Designing an antibody against an Oceanobacillus HPr domain

The target is an HPr domain-containing protein from Oceanobacillus, possibly just one domain of it. The site spans helices, strands and loops, mixing hydrophobic and polar side chains. The binder is an antibody Fv, with heavy and light variable domains.

Target sequence: MVERYVSLEKINDVKDFVEIVSRYDYKVDIISDTYVLSAKSIMGIFSLDLTKPLKLRIHADSCDDLLADIAPYLSE

Starting design: VH: DVQLKQSGPGLVQPSQSLSITCTVSGFSVSDYMVHWVRQSPGKGLEWLGVIVLEDYTFYNAAFISRLTISKDNSKSQVFFKMNSLQANDTGIYYCGRDNIPAQMDYWGQGTSVTVSS VL: DIQMTQTTSSLSASLGDRVTISCRASQDISGDLNWYQQKPDGTVKLLIYYANSLYSGVPSRFSGSGSGTDYSLTISNLEQEDIATYFCQQAYGDLVTFGGGTKLEIK

The predicted pose of the binder on its target:
Amino acid sequence: MVERYVSLEKINDVKDFVEIVSRYDYKVDIISDTYVLSAKSIMGIFSLDLTKPLKLRIHADSCDDLLADIAPYLSE
Amino acid sequence: DVQLKQSGPGLVQPSQSLSITCTVSGFSVSDYMVHWVRQSPGKGLEWLGVIVLEDYTFYNAAFISRLTISKDNSKSQVFFKMNSLQANDTGIYYCGRDNIPAQMDYWGQGTSVTVSS
Amino acid sequence: DIQMTQTTSSLSASLGDRVTISCRASQDISGDLNWYQQKPDGTVKLLIYYANSLYSGVPSRFSGSGSGTDYSLTISNLEQEDIATYFCQQAYGDLVTFGGGTKLEIK
Repeated sequence: MVERYVSLEKINDVKDFVEIVSRYDYKVDIISDTYVLSAKSIMGIFSLDLTKPLKLRIHADSCDDLLADIAPYLSE
Repeated sequence: DVQLKQSGPGLVQPSQSLSITCTVSGFSVSDYMVHWVRQSPGKGLEWLGVIVLEDYTFYNAAFISRLTISKDNSKSQVFFKMNSLQANDTGIYYCGRDNIPAQMDYWGQGTSVTVSS
Repeated sequence: DIQMTQTTSSLSASLGDRVTISCRASQDISGDLNWYQQKPDGTVKLLIYYANSLYSGVPSRFSGSGSGTDYSLTISNLEQEDIATYFCQQAYGDLVTFGGGTKLEIK
């Protein structure tokens, strides 16, 4: 289980992020408050408060390939 | 008070287009996403698509070639247009307001559509 | 596509009964499941969102439960106004999908 935070402030950031994550077979969730949504669901992500970082949960022991591809969206 | 009121024709001939207007009150279409769903005897409830903020749309792939959803914020209206209707498109068509998280909390009254054979 | 299955298409119960309506997803949807009530006149209302959260104004005799692929709606102390068809719906996947519905009748 790997957890990171992402910032998706613009509509195009959401579109590009979902496209990248959807290339992988990992189960990837976004956690916002009490909600757990698929990171592959563009409609679900648009329903969230995008002004704040979103917690990403990747169901894998390691996912260096995915992390490299989404690096532009990772926040600290 | 949140309301979604639907208008449009109930009887459509094959190969014609269906147009439904969803007029909303009690909220702004610039602040909420609006979904379209239909209900038919053969397929039950089917999600057709959604218009999100800034007028982007996402469609069910089965309908994307013949479906257009749009809106006019100043008129508080969301428009649904589906082309090339056939008999199996007969059903009740609903608009609905999206609430967080991704749910339809208020539905229109439904538009009964019959495609004559 | 995530398929939602409500294996019971109709059921009958008596006033005051407790009824449970089941919904199964073809894959893990992480609790992203809503329940709707459709009255005989076609009026649709949201009852439960995110598996177990009661929507504002919905009577507390309605409750939701479940996780993973298996979810249920429970109606306790059944009332005449509960005559309706109940649908589950997921929004976890790319495509929103609904169960086939369970029609509840009072005998």

All structures here are models, so every effect on binding is a prediction rather than a measurement. Numbering is sequential along each chain. Antibody residues are labelled heavy or light, and all others belong to the target. Each trial mutates the parent, the best design so far.

Trial 1 makes light D32N in CDR-L1. The starting design has no reliable pose, so light Asp32 has no assignable contacts. The variant is predicted to bind better and becomes the parent. Light Asn32 hydrogen bonds to the backbone of Val36, probably because an amide can donate a hydrogen bond where a carboxylate cannot.

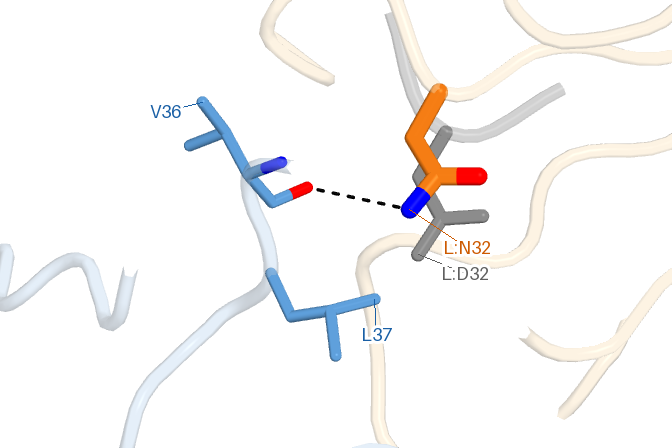
Light D32N beside Val36 and Leu37, with the old side chain gray, the new one orange and target residues blue. In every panel, a dashed line is a polar contact in that particular model; a bond that most other predictions lack is treated as absent in the text.

Trial 2 combines heavy A102G with light N32Y, A91L and D94E. Heavy Ala102 grazes Met43 and light Ala91 grazes Leu37. Light Asn32 bonds to Val36, while light Asp94 lies against Ser41 and bonds to the Ile42 backbone. This design is expected to be a weaker binder and is dropped. No dependable pose emerges. Losing the newly gained amide may matter, though any of the mutations could contribute.

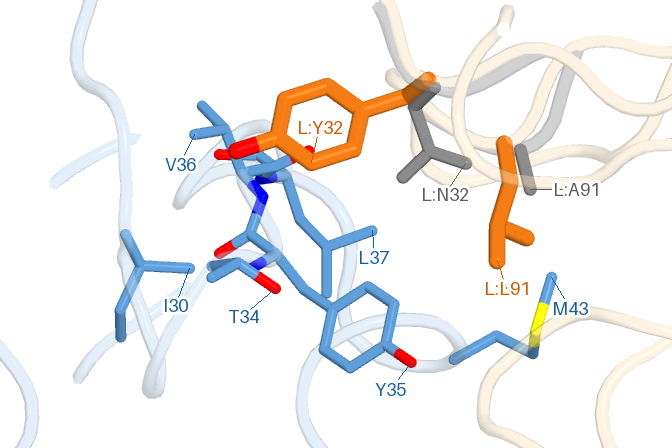
Light N32Y and A91L, laid onto the parent's pose, near Val36, Leu37 and Met43.

Trial 3 makes heavy E54D and Q103E with light S30T and Y92D. Heavy Glu54 touches Ile11, heavy Gln103 brushes Tyr35, and light Ser30 rests on Val36. Light Tyr92 hydrogen bonds to Lys27 and Asp29, covers Val36 through Ser38, and pairs backbones with Ser38. The variant is predicted to bind far worse, so the parent stays. The model cannot place it with confidence. Trading a well-connected ring for a short acid near Asp29 is one plausible cause.

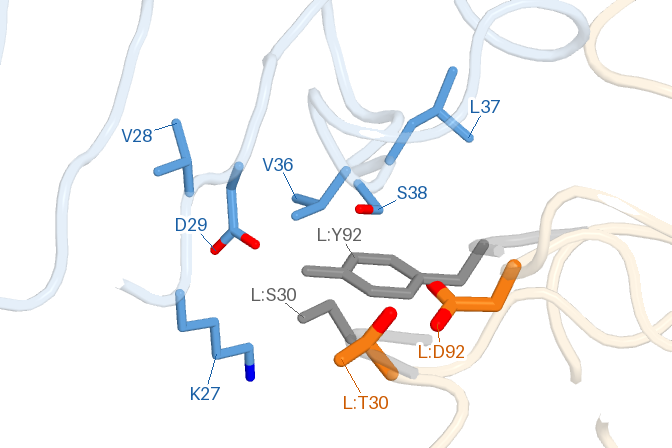
Light Y92D and S30T near Lys27, Asp29, Val36 and Ser38.

Trial 4 brings together light D28N, N32D, Y92R and G93A. Light Asp28 forms a salt bridge with Lys27, and the backbone of light Gly93 bonds to Ser41. Light Asn32 and Tyr92 hold the strand around Val36 as before. A much weaker binder is expected, and it is set aside. The pose is again uncertain, perhaps because the salt bridge, amide and ring all disappear together.

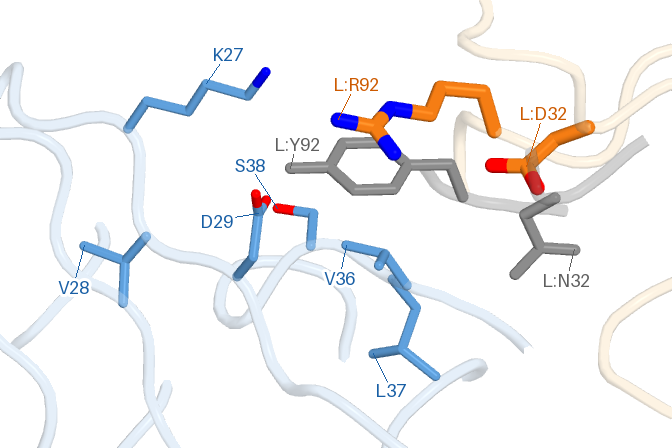
Light Y92R and N32D near Lys27, Asp29, Val36 and Ser38.

Trial 5 tries heavy M33Y and P101A with light Y49L. Heavy Met33 contacts Ser47, heavy Pro101 rests on Tyr35, and light Tyr49, in the framework, just reaches Tyr35. Predicted binding is about the same, and the parent is retained. Heavy Tyr33 touches Phe46 and Ser47 and bonds to the Phe46 backbone, while the heavy Ala101 backbone bonds to Ser47. Light Leu49 still only grazes Tyr35. The new bonds may simply offset the lost proline packing.

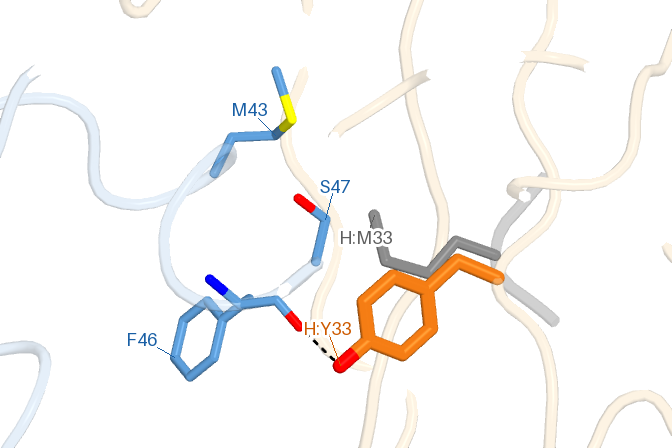
Heavy M33Y beside Met43, Phe46 and Ser47.

Trial 6 introduces heavy D98L with light S53E and A91M. Heavy Asp98 and light Ser53 make no lasting contact, and light Ala91 only skims Leu37. The combination is predicted to bind better and is carried forward. Heavy Leu98 meets Met43 and Ser47, light Met91 also reaches Met43, and light Glu53 stays clear of the target. Surrounding Met43 with nonpolar side chains likely helps, though the credit cannot be divided.

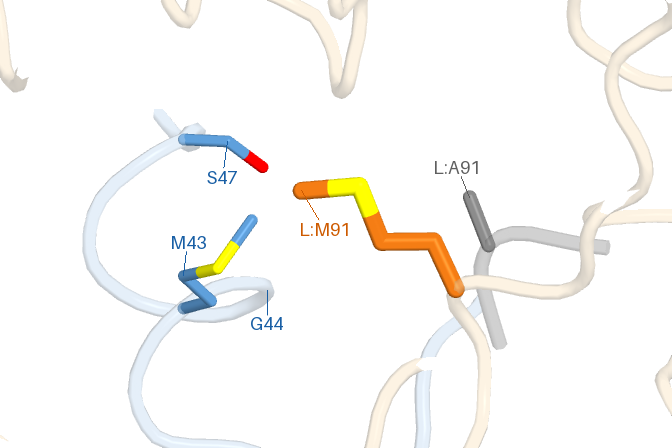
Light A91M near Met43, Gly44 and Ser47.

Trial 7 makes light Y92D alone. In this parent, light Tyr92 bonds to Asp29 and the Ser38 backbone and lies across Val36 through Ser38. The variant is predicted to bind worse and is discarded. Light Asp92 contacts only Ser38, and light Asn32 loses its bond to Val36. The ring therefore seems to cover the strand and steady its neighbours in a way a short acid cannot.

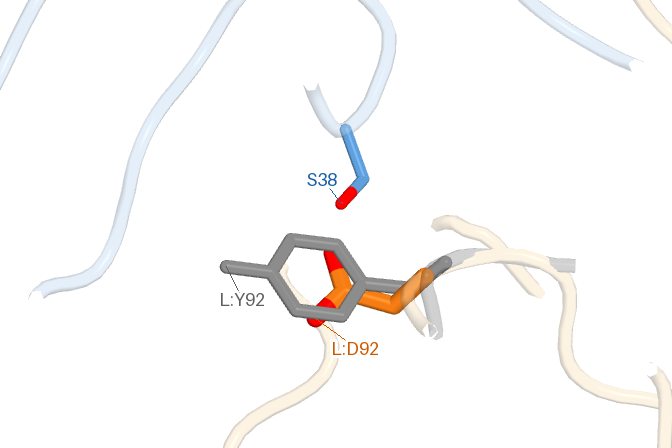
Light Y92D beside Ser38, with the parent laid onto the new pose.

Trial 8 combines heavy I100F with light Y55Q and G93L. Heavy Ile100 sits against Ser47 and Leu48, light Tyr55 has no stable contact, and the light Gly93 backbone bonds to Ser41. The result is expected to be a stronger binder and takes over as parent. Heavy Phe100 spans Ser32, Tyr35 and Leu48. Light Leu93 brushes Ser38, Lys40 and Ser41, while light Gln55 makes no contact. Light Ser30 and Tyr92 gain bonds to Lys27. The ring's broader reach is a plausible contributor.

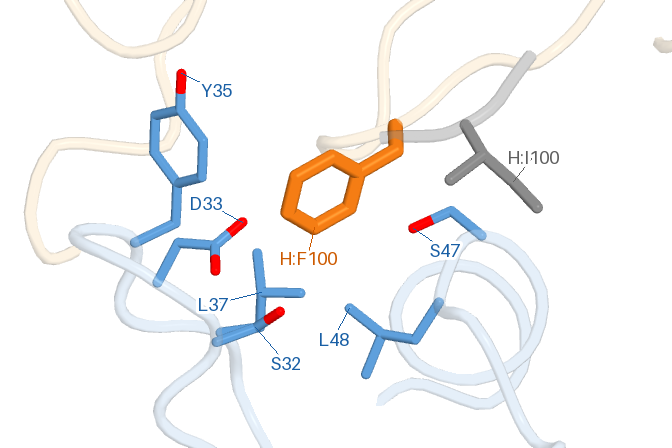
Heavy I100F near Ser32, Tyr35, Ser47 and Leu48.

Trial 9 makes heavy A102L in CDR-H3, where the alanine only skims Gly44 and Ser47. This variant is predicted to bind better, and the mutation is kept. Heavy Leu102 settles against Met43 and Gly44. Since glycine has no side chain, it probably leaves a hollow that leucine fills better than alanine.

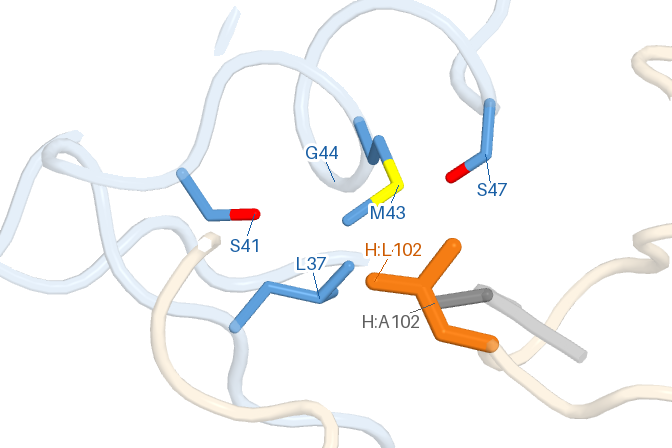
Heavy A102L near Met43, Gly44 and Ser47.

Trial 10 makes heavy M33Q, L53A, F58L and N99A. Heavy Met33 lies on Phe46 and Ser47, heavy Leu53 grazes Ile11, and the other two have no persistent contact. A stronger binder is expected, and all four carry forward. Heavy Gln33 bonds to the Met43 backbone, heavy Ala53 touches Ile11 and Phe46, and heavy Leu58 meets Ile42 and Met43. Heavy Ala99 remains out of contact. A new polar anchor and a closer CDR-H2 fit may both help.

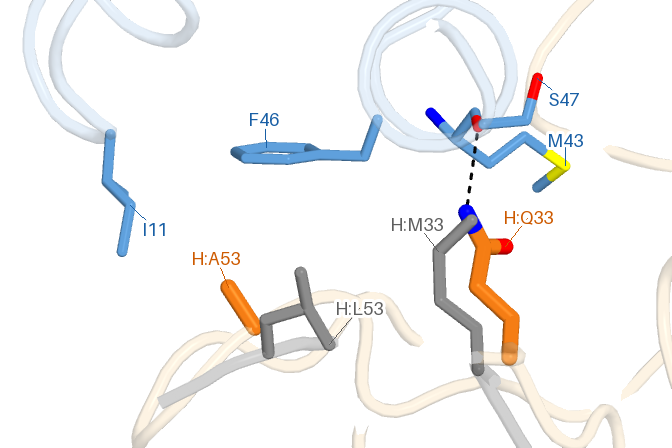
Heavy M33Q and L53A near Ile11, Met43, Phe46 and Ser47.

Trial 11 makes heavy V29L, at a CDR-H1 position with no regular target contact. Predicted binding is essentially unchanged, so valine stays. The leucine makes no contact either, which likely explains the indifference.

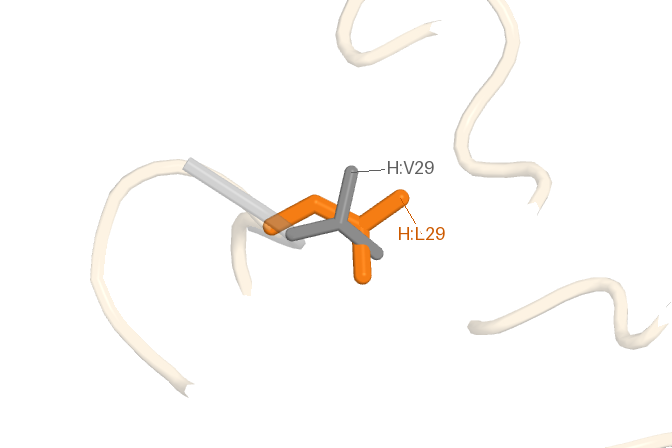
Heavy V29L, with no target residue close enough to draw.

Trial 12 combines heavy H35R, Y56E and L102F with light D94T. Heavy His35 touches Met43, heavy Tyr56 covers Ile11, Lys15, Ile42 and Phe46, and heavy Leu102 now contacts Leu37 and Gly44. Light Asp94 bonds to Ser41 and the backbones of Ile42 and Met43. The design is predicted to bind far worse and is dropped. It has no trustworthy pose. Placing charges against hydrophobic surface and removing the carboxylate anchor are both likely costs.

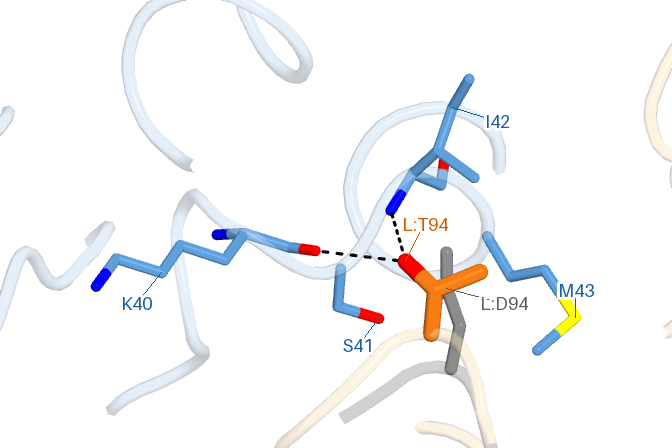
Light D94T beside Lys40, Ser41, Ile42 and Met43.

Trial 13 makes heavy D31S with light G31N, D94E and L95P. Only light Asp94 engages the target, gripping Ser41 through Met43. This variant is predicted to bind better and becomes the parent. Light Glu94 keeps the same hydrogen bond partners, and the other three remain out of contact. Heavy Glu54 gains packing on Ile11 and Phe46, while other CDR-H2 contacts fade. The contacts do not clearly explain the gain, although proline may stiffen CDR-L3. Glutamate, also present in trial 2, is evidently tolerated here.

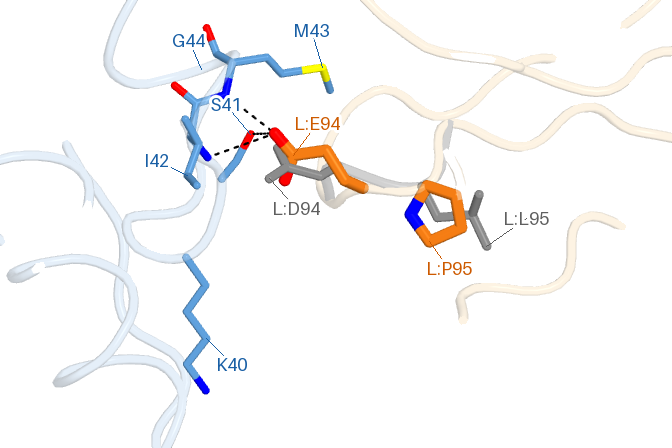
Light D94E and L95P near Ser41, Ile42 and Met43.

Trial 14 makes heavy Q33M and F100G with light L93G. Heavy Gln33 bonds to Met43, heavy Phe100 covers Tyr35, Leu37 and Leu48, and light Leu93 rests on Ser38 and Lys40. The variant is expected to be a far weaker binder, and the parent stands. Heavy Met33 returns to Phe46 and Ser47, heavy Gly100 scarcely reaches Ser47, and light Gly93 loses contact. The glycines probably sacrifice packing and loosen both loops, on top of the lost hydrogen bond.

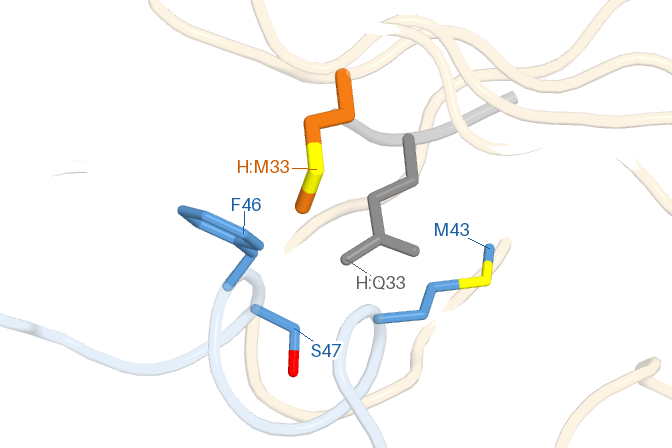
Heavy Q33M beside Met43, Phe46 and Ser47.

Trial 15 combines heavy F100Q with light N32F, E94S and V96G. Heavy Phe100 covers its hydrophobic patch, light Asn32 bonds to Val36, light Glu94 grips Ser41 through Met43, and light Val96 touches Met43. The design is predicted to bind much worse and is not kept. Heavy Gln100 bonds to the Ser47 backbone, and light Phe32 lies on Val36 and Leu37 without a hydrogen bond. Light Ser94 holds only Met43, which light Gly96 just grazes. The new contacts apparently cannot replace the lost anchors and packing.

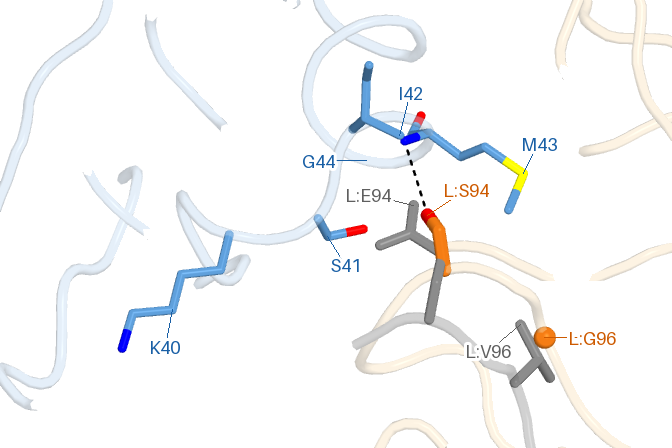
Light E94S and V96G near Ser41, Ile42 and Met43.

The best design overall comes from trial 13. It has a confidently modelled interface and is predicted to bind far better than the start.

Final design: VH: DVQLKQSGPGLVQPSQSLSITCTVSGFSVSSYQVHWVRQSPGKGLEWLGVIVAEDYTLYNAAFISRLTISKDNSKSQVFFKMNSLQANDTGIYYCGRLAFPLQMDYWGQGTSVTVSS VL: DIQMTQTTSSLSASLGDRVTISCRASQDISNNLNWYQQKPDGTVKLLIYYANELQSGVPSRFSGSGSGTDYSLTISNLEQEDIATYFCQQMYLEPVTFGGGTKLEIK

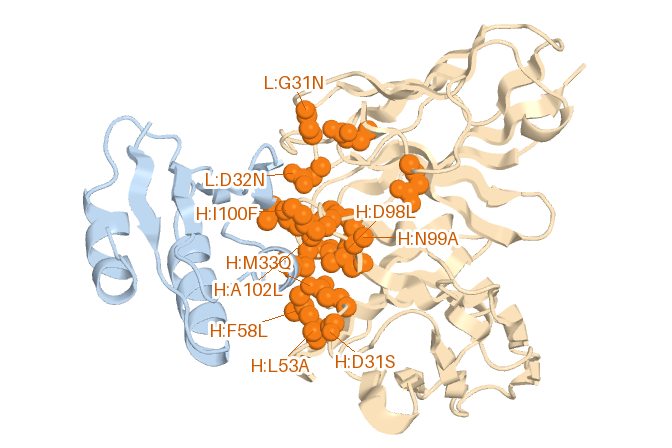
The final complex, with the target pale blue, the binder pale orange and side chains that differ from the start as orange spheres.

The predictions favor a binder that pairs backbone hydrogen bonds with hydrophobic cover. Single mutations give the clearest evidence, supporting an amide at light 32 for Val36, tyrosine at light 92 for the strands carrying Asp29 and Ser38, and leucine at heavy 102 beside Gly44. Combined mutations suggest an acid at light 94 for Ser41 through Met43, glutamine at heavy 33 for the Met43 backbone, aromatic rings at heavy 56 and 100, and nonpolar side chains at light 91 and 96 around Met43. The predictions disfavor a short acid at light 92 and, less certainly, aromatics at light 32, charges against the hydrophobic patches, and glycine in place of a side chain that packs.